Scientist: The target is a DUF2007 domain-containing protein from the FCB group, with this sequence: MQEDFVEASETTLVTVLNVNNPADIALAKSILDDAKIRHMVKGDRVLQDLYGMGQVEIQVFASDAERARGLLSDI

The starting minibinder is: SNDEILKEALEEMDFLEESLEIVVKKIPDAEDILKDAIKEFKEARKEAEEYIEEDDDEEADDDIIDRAMDAINKLQTGLEDIIAALQ

The two are predicted to dock like this:
Amino acid sequence: MQEDFVEASETTLVTVLNVNNPADIALAKSILDDAKIRHMVKGDRVLQDLYGMGQVEIQVFASDAERARGLLSDI
Amino acid sequence: SNDEILKEALEEMDFLEESLEIVVKKIPDAEDILKDAIKEFKEARKEAEEYIEEDDDEEADDDIIDRAMDAINKLQTGLEDIIAALQ
């Protein structure tokens, strides 16, 4: 049994893409913006990007996850 | 829950503030270039912090979350654009 039980709500953020380069991050953001899918890019630390490292997670609301993954499938 | 999402947004805001400080040290013009994005970011962070401090509203306002996510995305994009120009 999980300690933090979610009330079967779609108000959680889920990761739909892991990327590590700026071009793919920018493309994913543009695709999600065009589709009007709210998203948060987690782990986009400038220091890591400046030195070419760091895994970035692109998260969307759970209710948008299937659609977002479909739109981002070529990345 | 909305409360959990807002807390995650605040954590990302802390990382982003650190990133902004690094970029401004290396590229003094960046602060002026990003002036509007920084203003929106600071306003959204303050709003989110005030909401979390009260912790009485079980339903975090969707507008607060939207503003926090929007401000994060705008500042991230601005910083990424500046960094890309360096490379």

Colleague: All structures and binding outcomes here are computed by a model, not measured.

Scientist: What does L20F do in the binder's first helix?

Colleague: It is predicted to be tolerated, with no gain. Neither side chain keeps in contact with the target, so the starting sequence remains the working design.

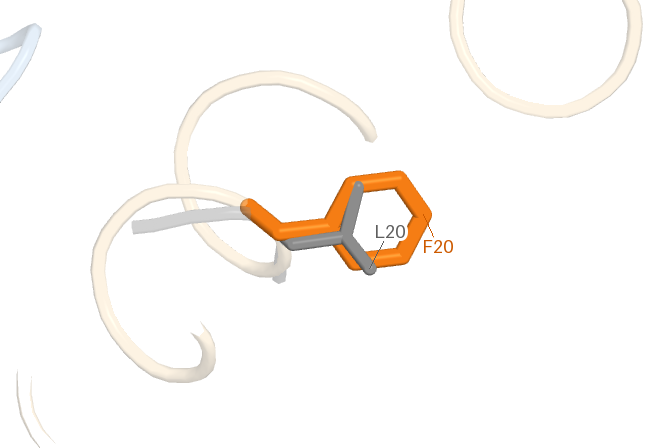
L20F, with no target residue near enough to draw; close-ups show old side chains in gray, new ones in orange and target residues in blue. The close-ups each come from a single predicted structure, whose polar contacts are dashed; some don't hold up in repeat predictions, and the text doesn't count them.

Scientist: And T77R, in the third helix?

Colleague: The score is essentially level, so we keep threonine. T77 only grazes target K29, while arginine forms a salt bridge with target D33, to no net benefit.

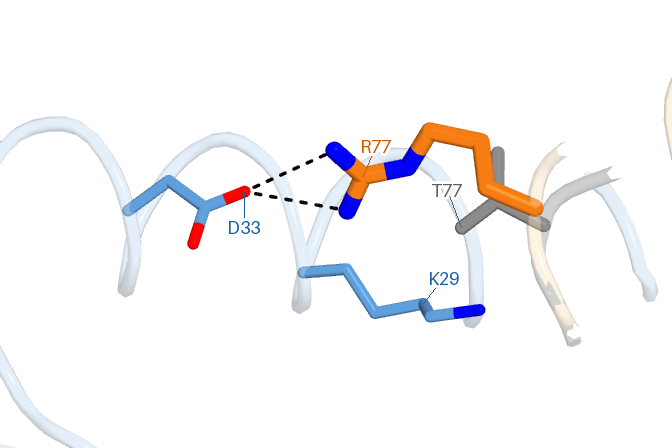
T77R with target K29 and D33.

Scientist: How about N2T with A9G?

Colleague: That mutant is less likely to bind, by the model. N2 and A9 lightly touch target T11 and M40, respectively, and the mutant cannot be placed reliably. Glycine may destabilize the first helix, but neither mutation is tested alone.

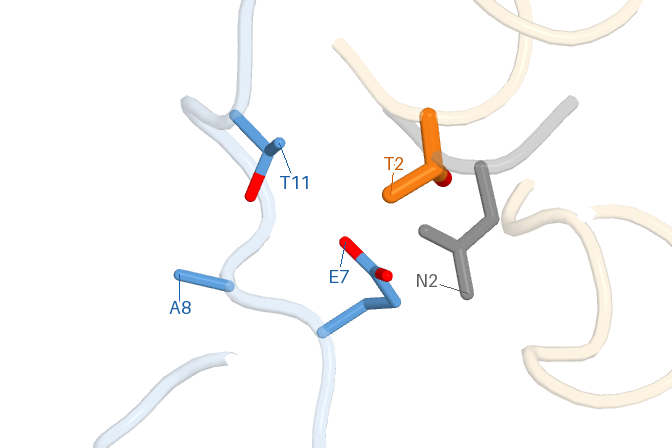
N2T with target E7, A8 and T11.

Scientist: What about K26L with T77D?

Colleague: The pair is predicted to be advantageous and gives a new working design. L26 has less contact with target L50 than lysine does, while D77 forms a salt bridge with target K29. That charge pairing plausibly helps, though the two mutations share the credit.

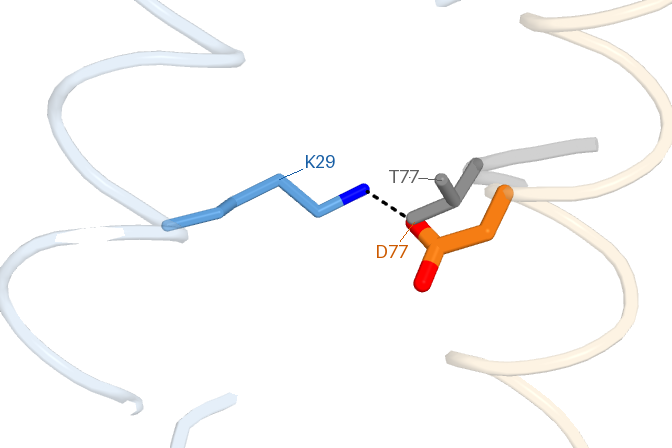
T77D with target K29.

Scientist: Next, I65M and I72Y in the third helix?

Colleague: This mutant is far inferior by the score. The isoleucines brush target F61 and M40, respectively, and no dependable complex emerges once they are replaced. Tyrosine may be too bulky, but that is a guess.

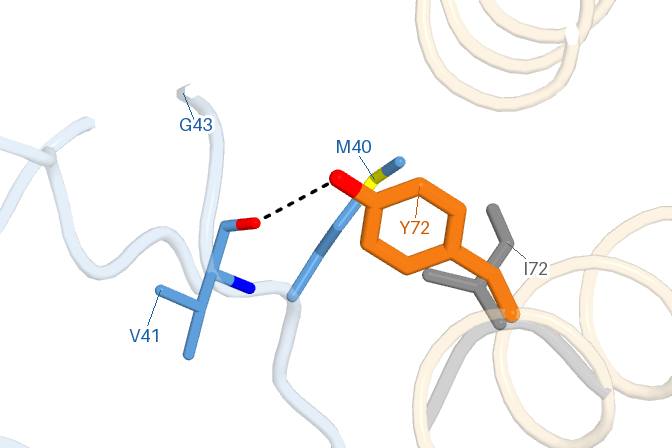
I72Y with target M40, V41 and G43.

Scientist: And E80A alone?

Colleague: The model rates it more likely to bind, so it joins the working design. Glutamate's salt bridge with target R45 gives way to alanine's light contact with R45 and D49. Binder D77 now pairs with R45 as well as K29, and binder N73 gains a hydrogen bond to K29. Removing one acid may let its neighbors serve these positive groups better.

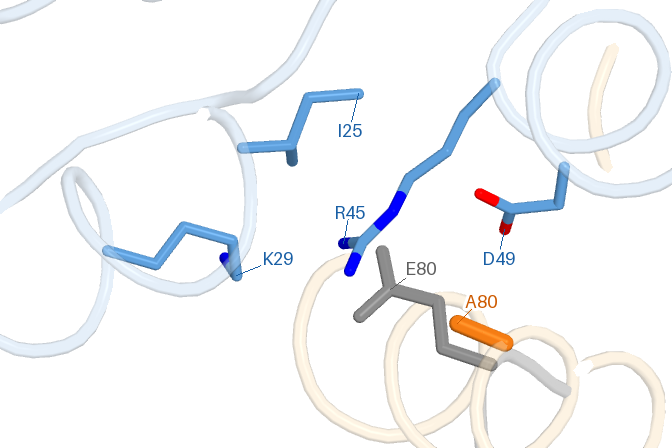
E80A with target I25, K29, R45 and D49.

Scientist: What happens with I83T?

Colleague: It is predicted to be tolerated, but is not kept. Threonine gives up isoleucine's packing against target D49 and L50. Binder D77 loses its bridge to R45, and binder Q87 its hydrogen bond to the D49 backbone. A new hydrogen bond from binder Q76 to target K29 may partly compensate.

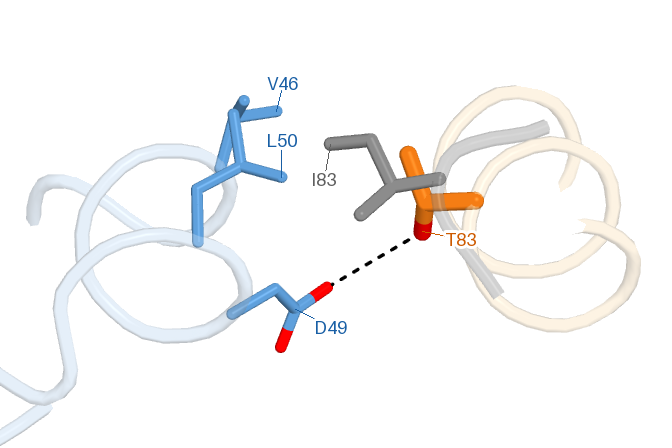
I83T with target V46, D49 and L50.

Scientist: How do I5H and Q87Y fare together?

Colleague: They are predicted to be severely damaging. I5 nestles against target T11, T12, L13 and F61, while Q87 bonds to the target's D49 backbone. The mutant's placement is too uncertain to read. Both ends of the interface change, so either could be responsible.

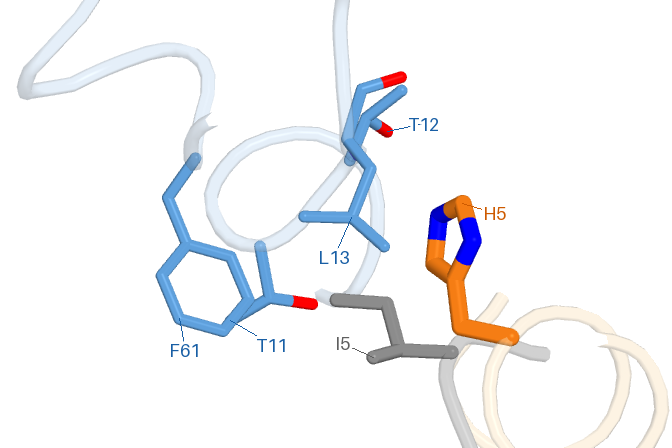
I5H with target T11, T12, L13 and F61.

Scientist: And E4D with A80I?

Colleague: By the score, that is inferior. Position 4 makes no lasting contact either way. Isoleucine at 80 grazes target I25, A26 and K29 instead of R45 and D49, and the links from binder D77 to R45 and binder Q87 to D49 disappear. The larger side chain may shift the helix, though E4D could contribute.

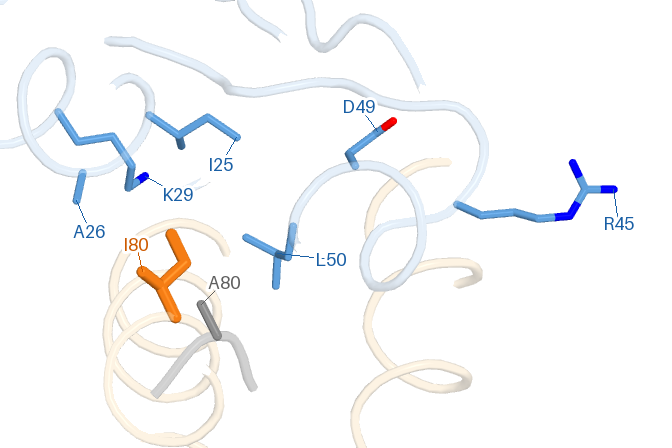
A80I with target I25, A26, K29, R45, D49 and L50.

Scientist: What of E12K, D66E, D77S and A80V together?

Colleague: The mutant is much less likely to bind, by the model, and has no trustworthy bound arrangement. In the working design, E12 rests against target K42 and hydrogen-bonds to the G43 backbone, D66 pairs with target R38, D77 pairs with K29 and R45, and A80 skims R45 and D49. Losing two acids and adding a lysine probably suits this positive surface poorly, but no single cause is isolated.

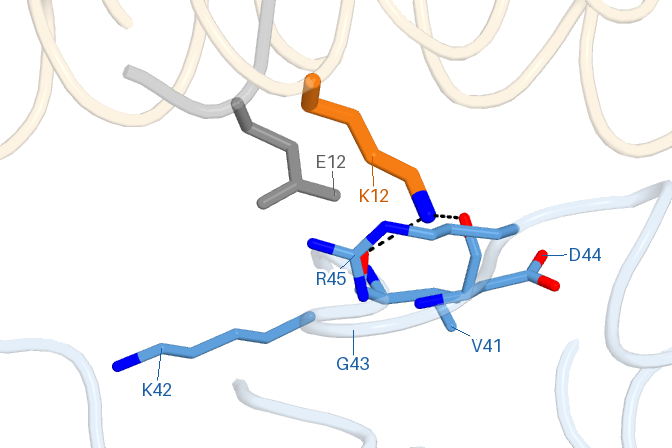
E12K with target V41, K42, G43, D44 and R45.

Scientist: What does S19T do?

Colleague: It is predicted to be damaging. Both residues lie against target V46, so the contacts don't explain it. Threonine's branched side chain may be less comfortable in the helix.

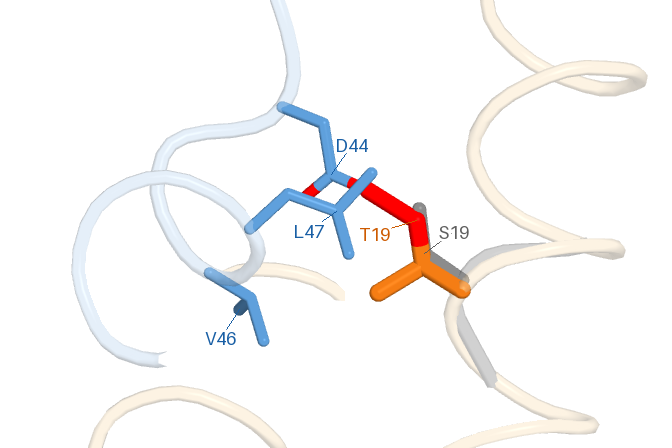
S19T with target D44, V46 and L47.

Scientist: And E4D with E8A?

Colleague: That pair comes out inferior by the score. D4 stays clear of the target, and A8 loses glutamate's slight contact with target K42. Weaker charge attraction may outweigh a new hydrogen bond from the binder's S1 backbone to target T11, though E4D again clouds the reading.

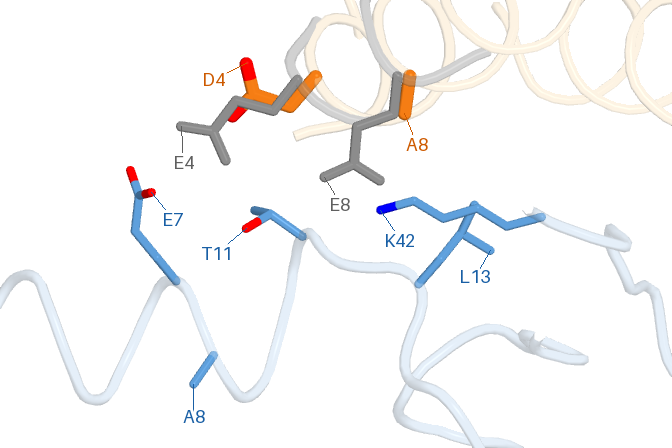
E8A and E4D with target E7, A8, T11, L13 and K42.

Scientist: How about A9I, A37R, E53K and M69L?

Colleague: The combination is predicted to be advantageous, and the working design takes all four. I9 lightly touches target L13 as well as M40. Where M69 meets target R38, H39 and F61, leucine sits against M40 and F61. Binder V23 gains contact with target V46, while binder S1 loses its backbone hydrogen bond to T11. A better hydrophobic fit is plausible, but R37 and K53, in the second helix and off the interface, could also matter.

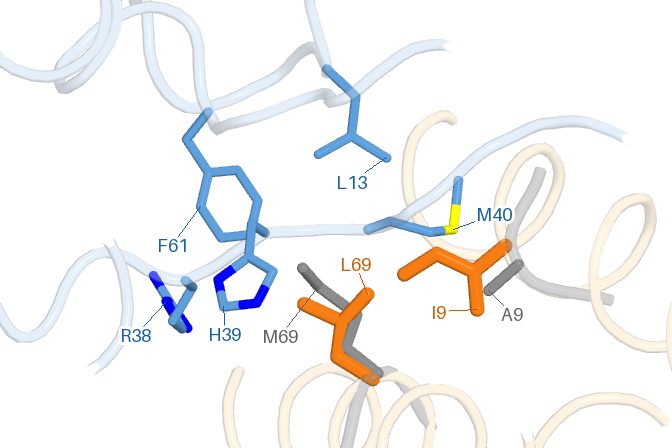
M69L and A9I with target L13, R38, H39, M40 and F61.

Scientist: And I22T with I83V?

Colleague: By the model, binding becomes less likely. Neither residue at 22 holds a target contact here. V83 still meets target D49 and L50, and binder L79 gains packing against target V46. These contacts leave the decline unexplained; polar threonine at 22 might disturb the binder's own packing.

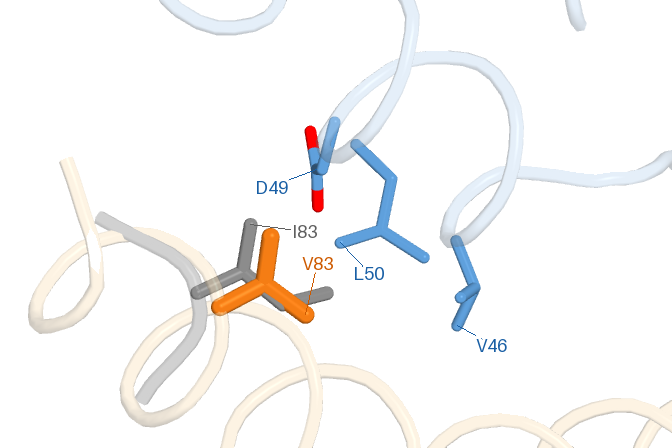
I83V with target V46, D49 and L50.

Scientist: What about S1L, at the binder's tip?

Colleague: It is predicted to be neutral, and serine stays. S1 only brushes target T11, and leucine finds no lasting partner.

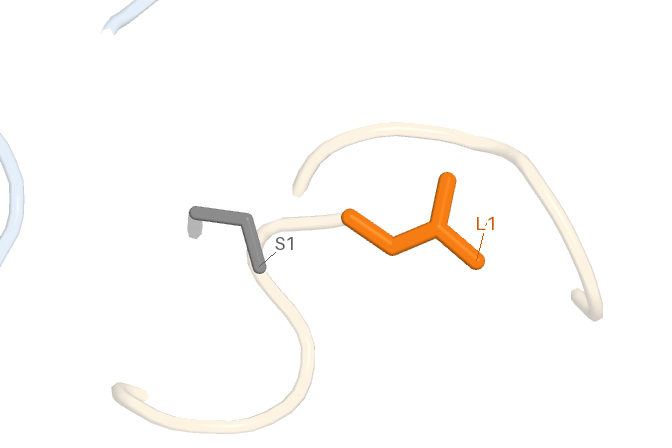
S1L, with the old binder overlaid on the new pose and no target residue near enough to draw.

Scientist: And E4D, E8Q, E12D and L79M together?

Colleague: The score finds this mutant greatly inferior. D4 remains off the interface, Q8 grazes target T12 as well as L13, and M79 has fuller contact with target V46 than leucine does. D12 retains target M40 but loses glutamate's contact with K42 and its hydrogen bond to the G43 backbone. Aspartate's shorter reach is a likely culprit, though it is one of four changes.

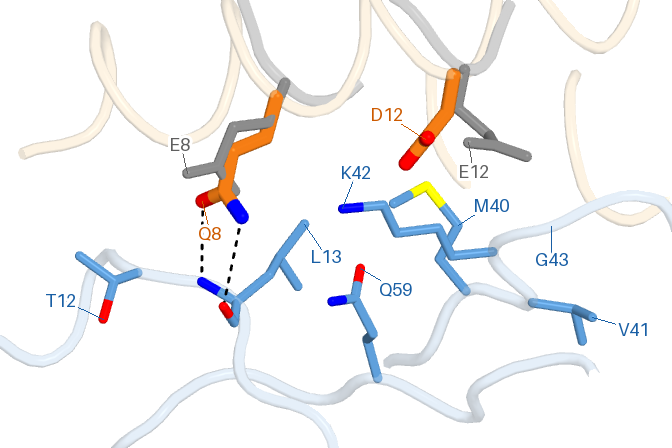
E12D and E8Q with target T12, L13, M40, V41, K42, G43 and Q59.

Scientist: How do I5T and E11D fare?

Colleague: They are predicted to be advantageous, and both enter the working design. T5 gives up isoleucine's contacts with target T12 and F61, keeps T11 and L13, and adds a hydrogen bond to the T11 backbone. Binder I9 settles more firmly against L13. Binder position 11 has no stable contact either way, so threonine seems the likelier contributor, though it is not tested alone.

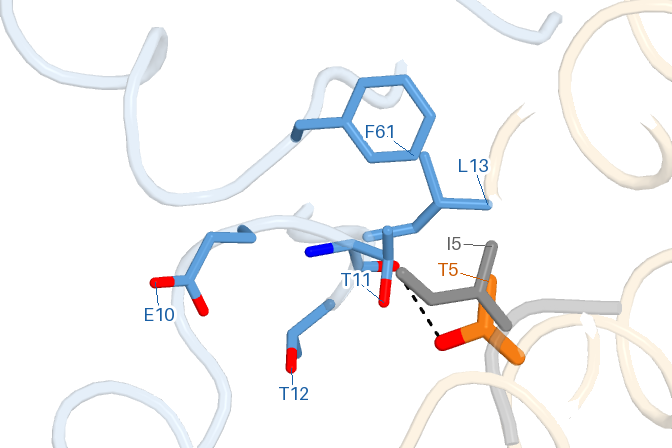
I5T with target E10, T11, T12, L13 and F61.

Scientist: Which design is best overall?

Colleague: This last one, which carries I5T, A9I, E11D, K26L, A37R, E53K, M69L, T77D and E80A. It is far superior to the start by the score, with a confidently predicted interface.

Its sequence is: SNDETLKEILDEMDFLEESLEIVVKLIPDAEDILKDRIKEFKEARKEAEEYIKEDDDEEADDDIIDRALDAINKLQDGLADIIAALQ

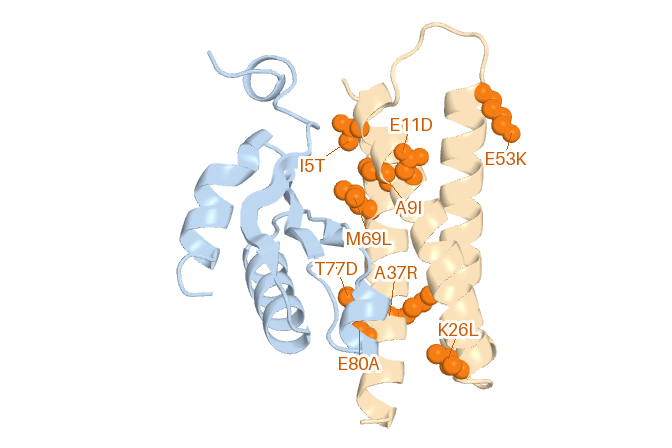
The final complex, with the target pale blue, the binder pale orange and side chains that differ from the start as orange spheres.

Scientist: So what does this target want from a binder?

Colleague: The predictions favor two helices that match its positive charges and cover its hydrophobic patches. Acids suit binder position 66, facing target R38, and 77, facing K29 and R45. At 12, glutamate has the length to reach target K42 and the G43 backbone. Binder T5, N73, Q76 and Q87 supply hydrogen bonds to the target's backbone.

Hydrophobic side chains at binder positions 9, 65 and 69 cover target L13, M40 and F61. Binder V23 meets target V46, and I83 meets L50, although threonine is tolerated at 83. Small residues are favored at 19 and 80: serine over threonine, and alanine over glutamate.

The predictions argue against combinations that shorten or reverse the acid at 12, or put glycine at 9, histidine at 5, tyrosine at 72 or 87, or a branched residue at 80. Those warnings come from grouped mutations, so the blame for each remains uncertain.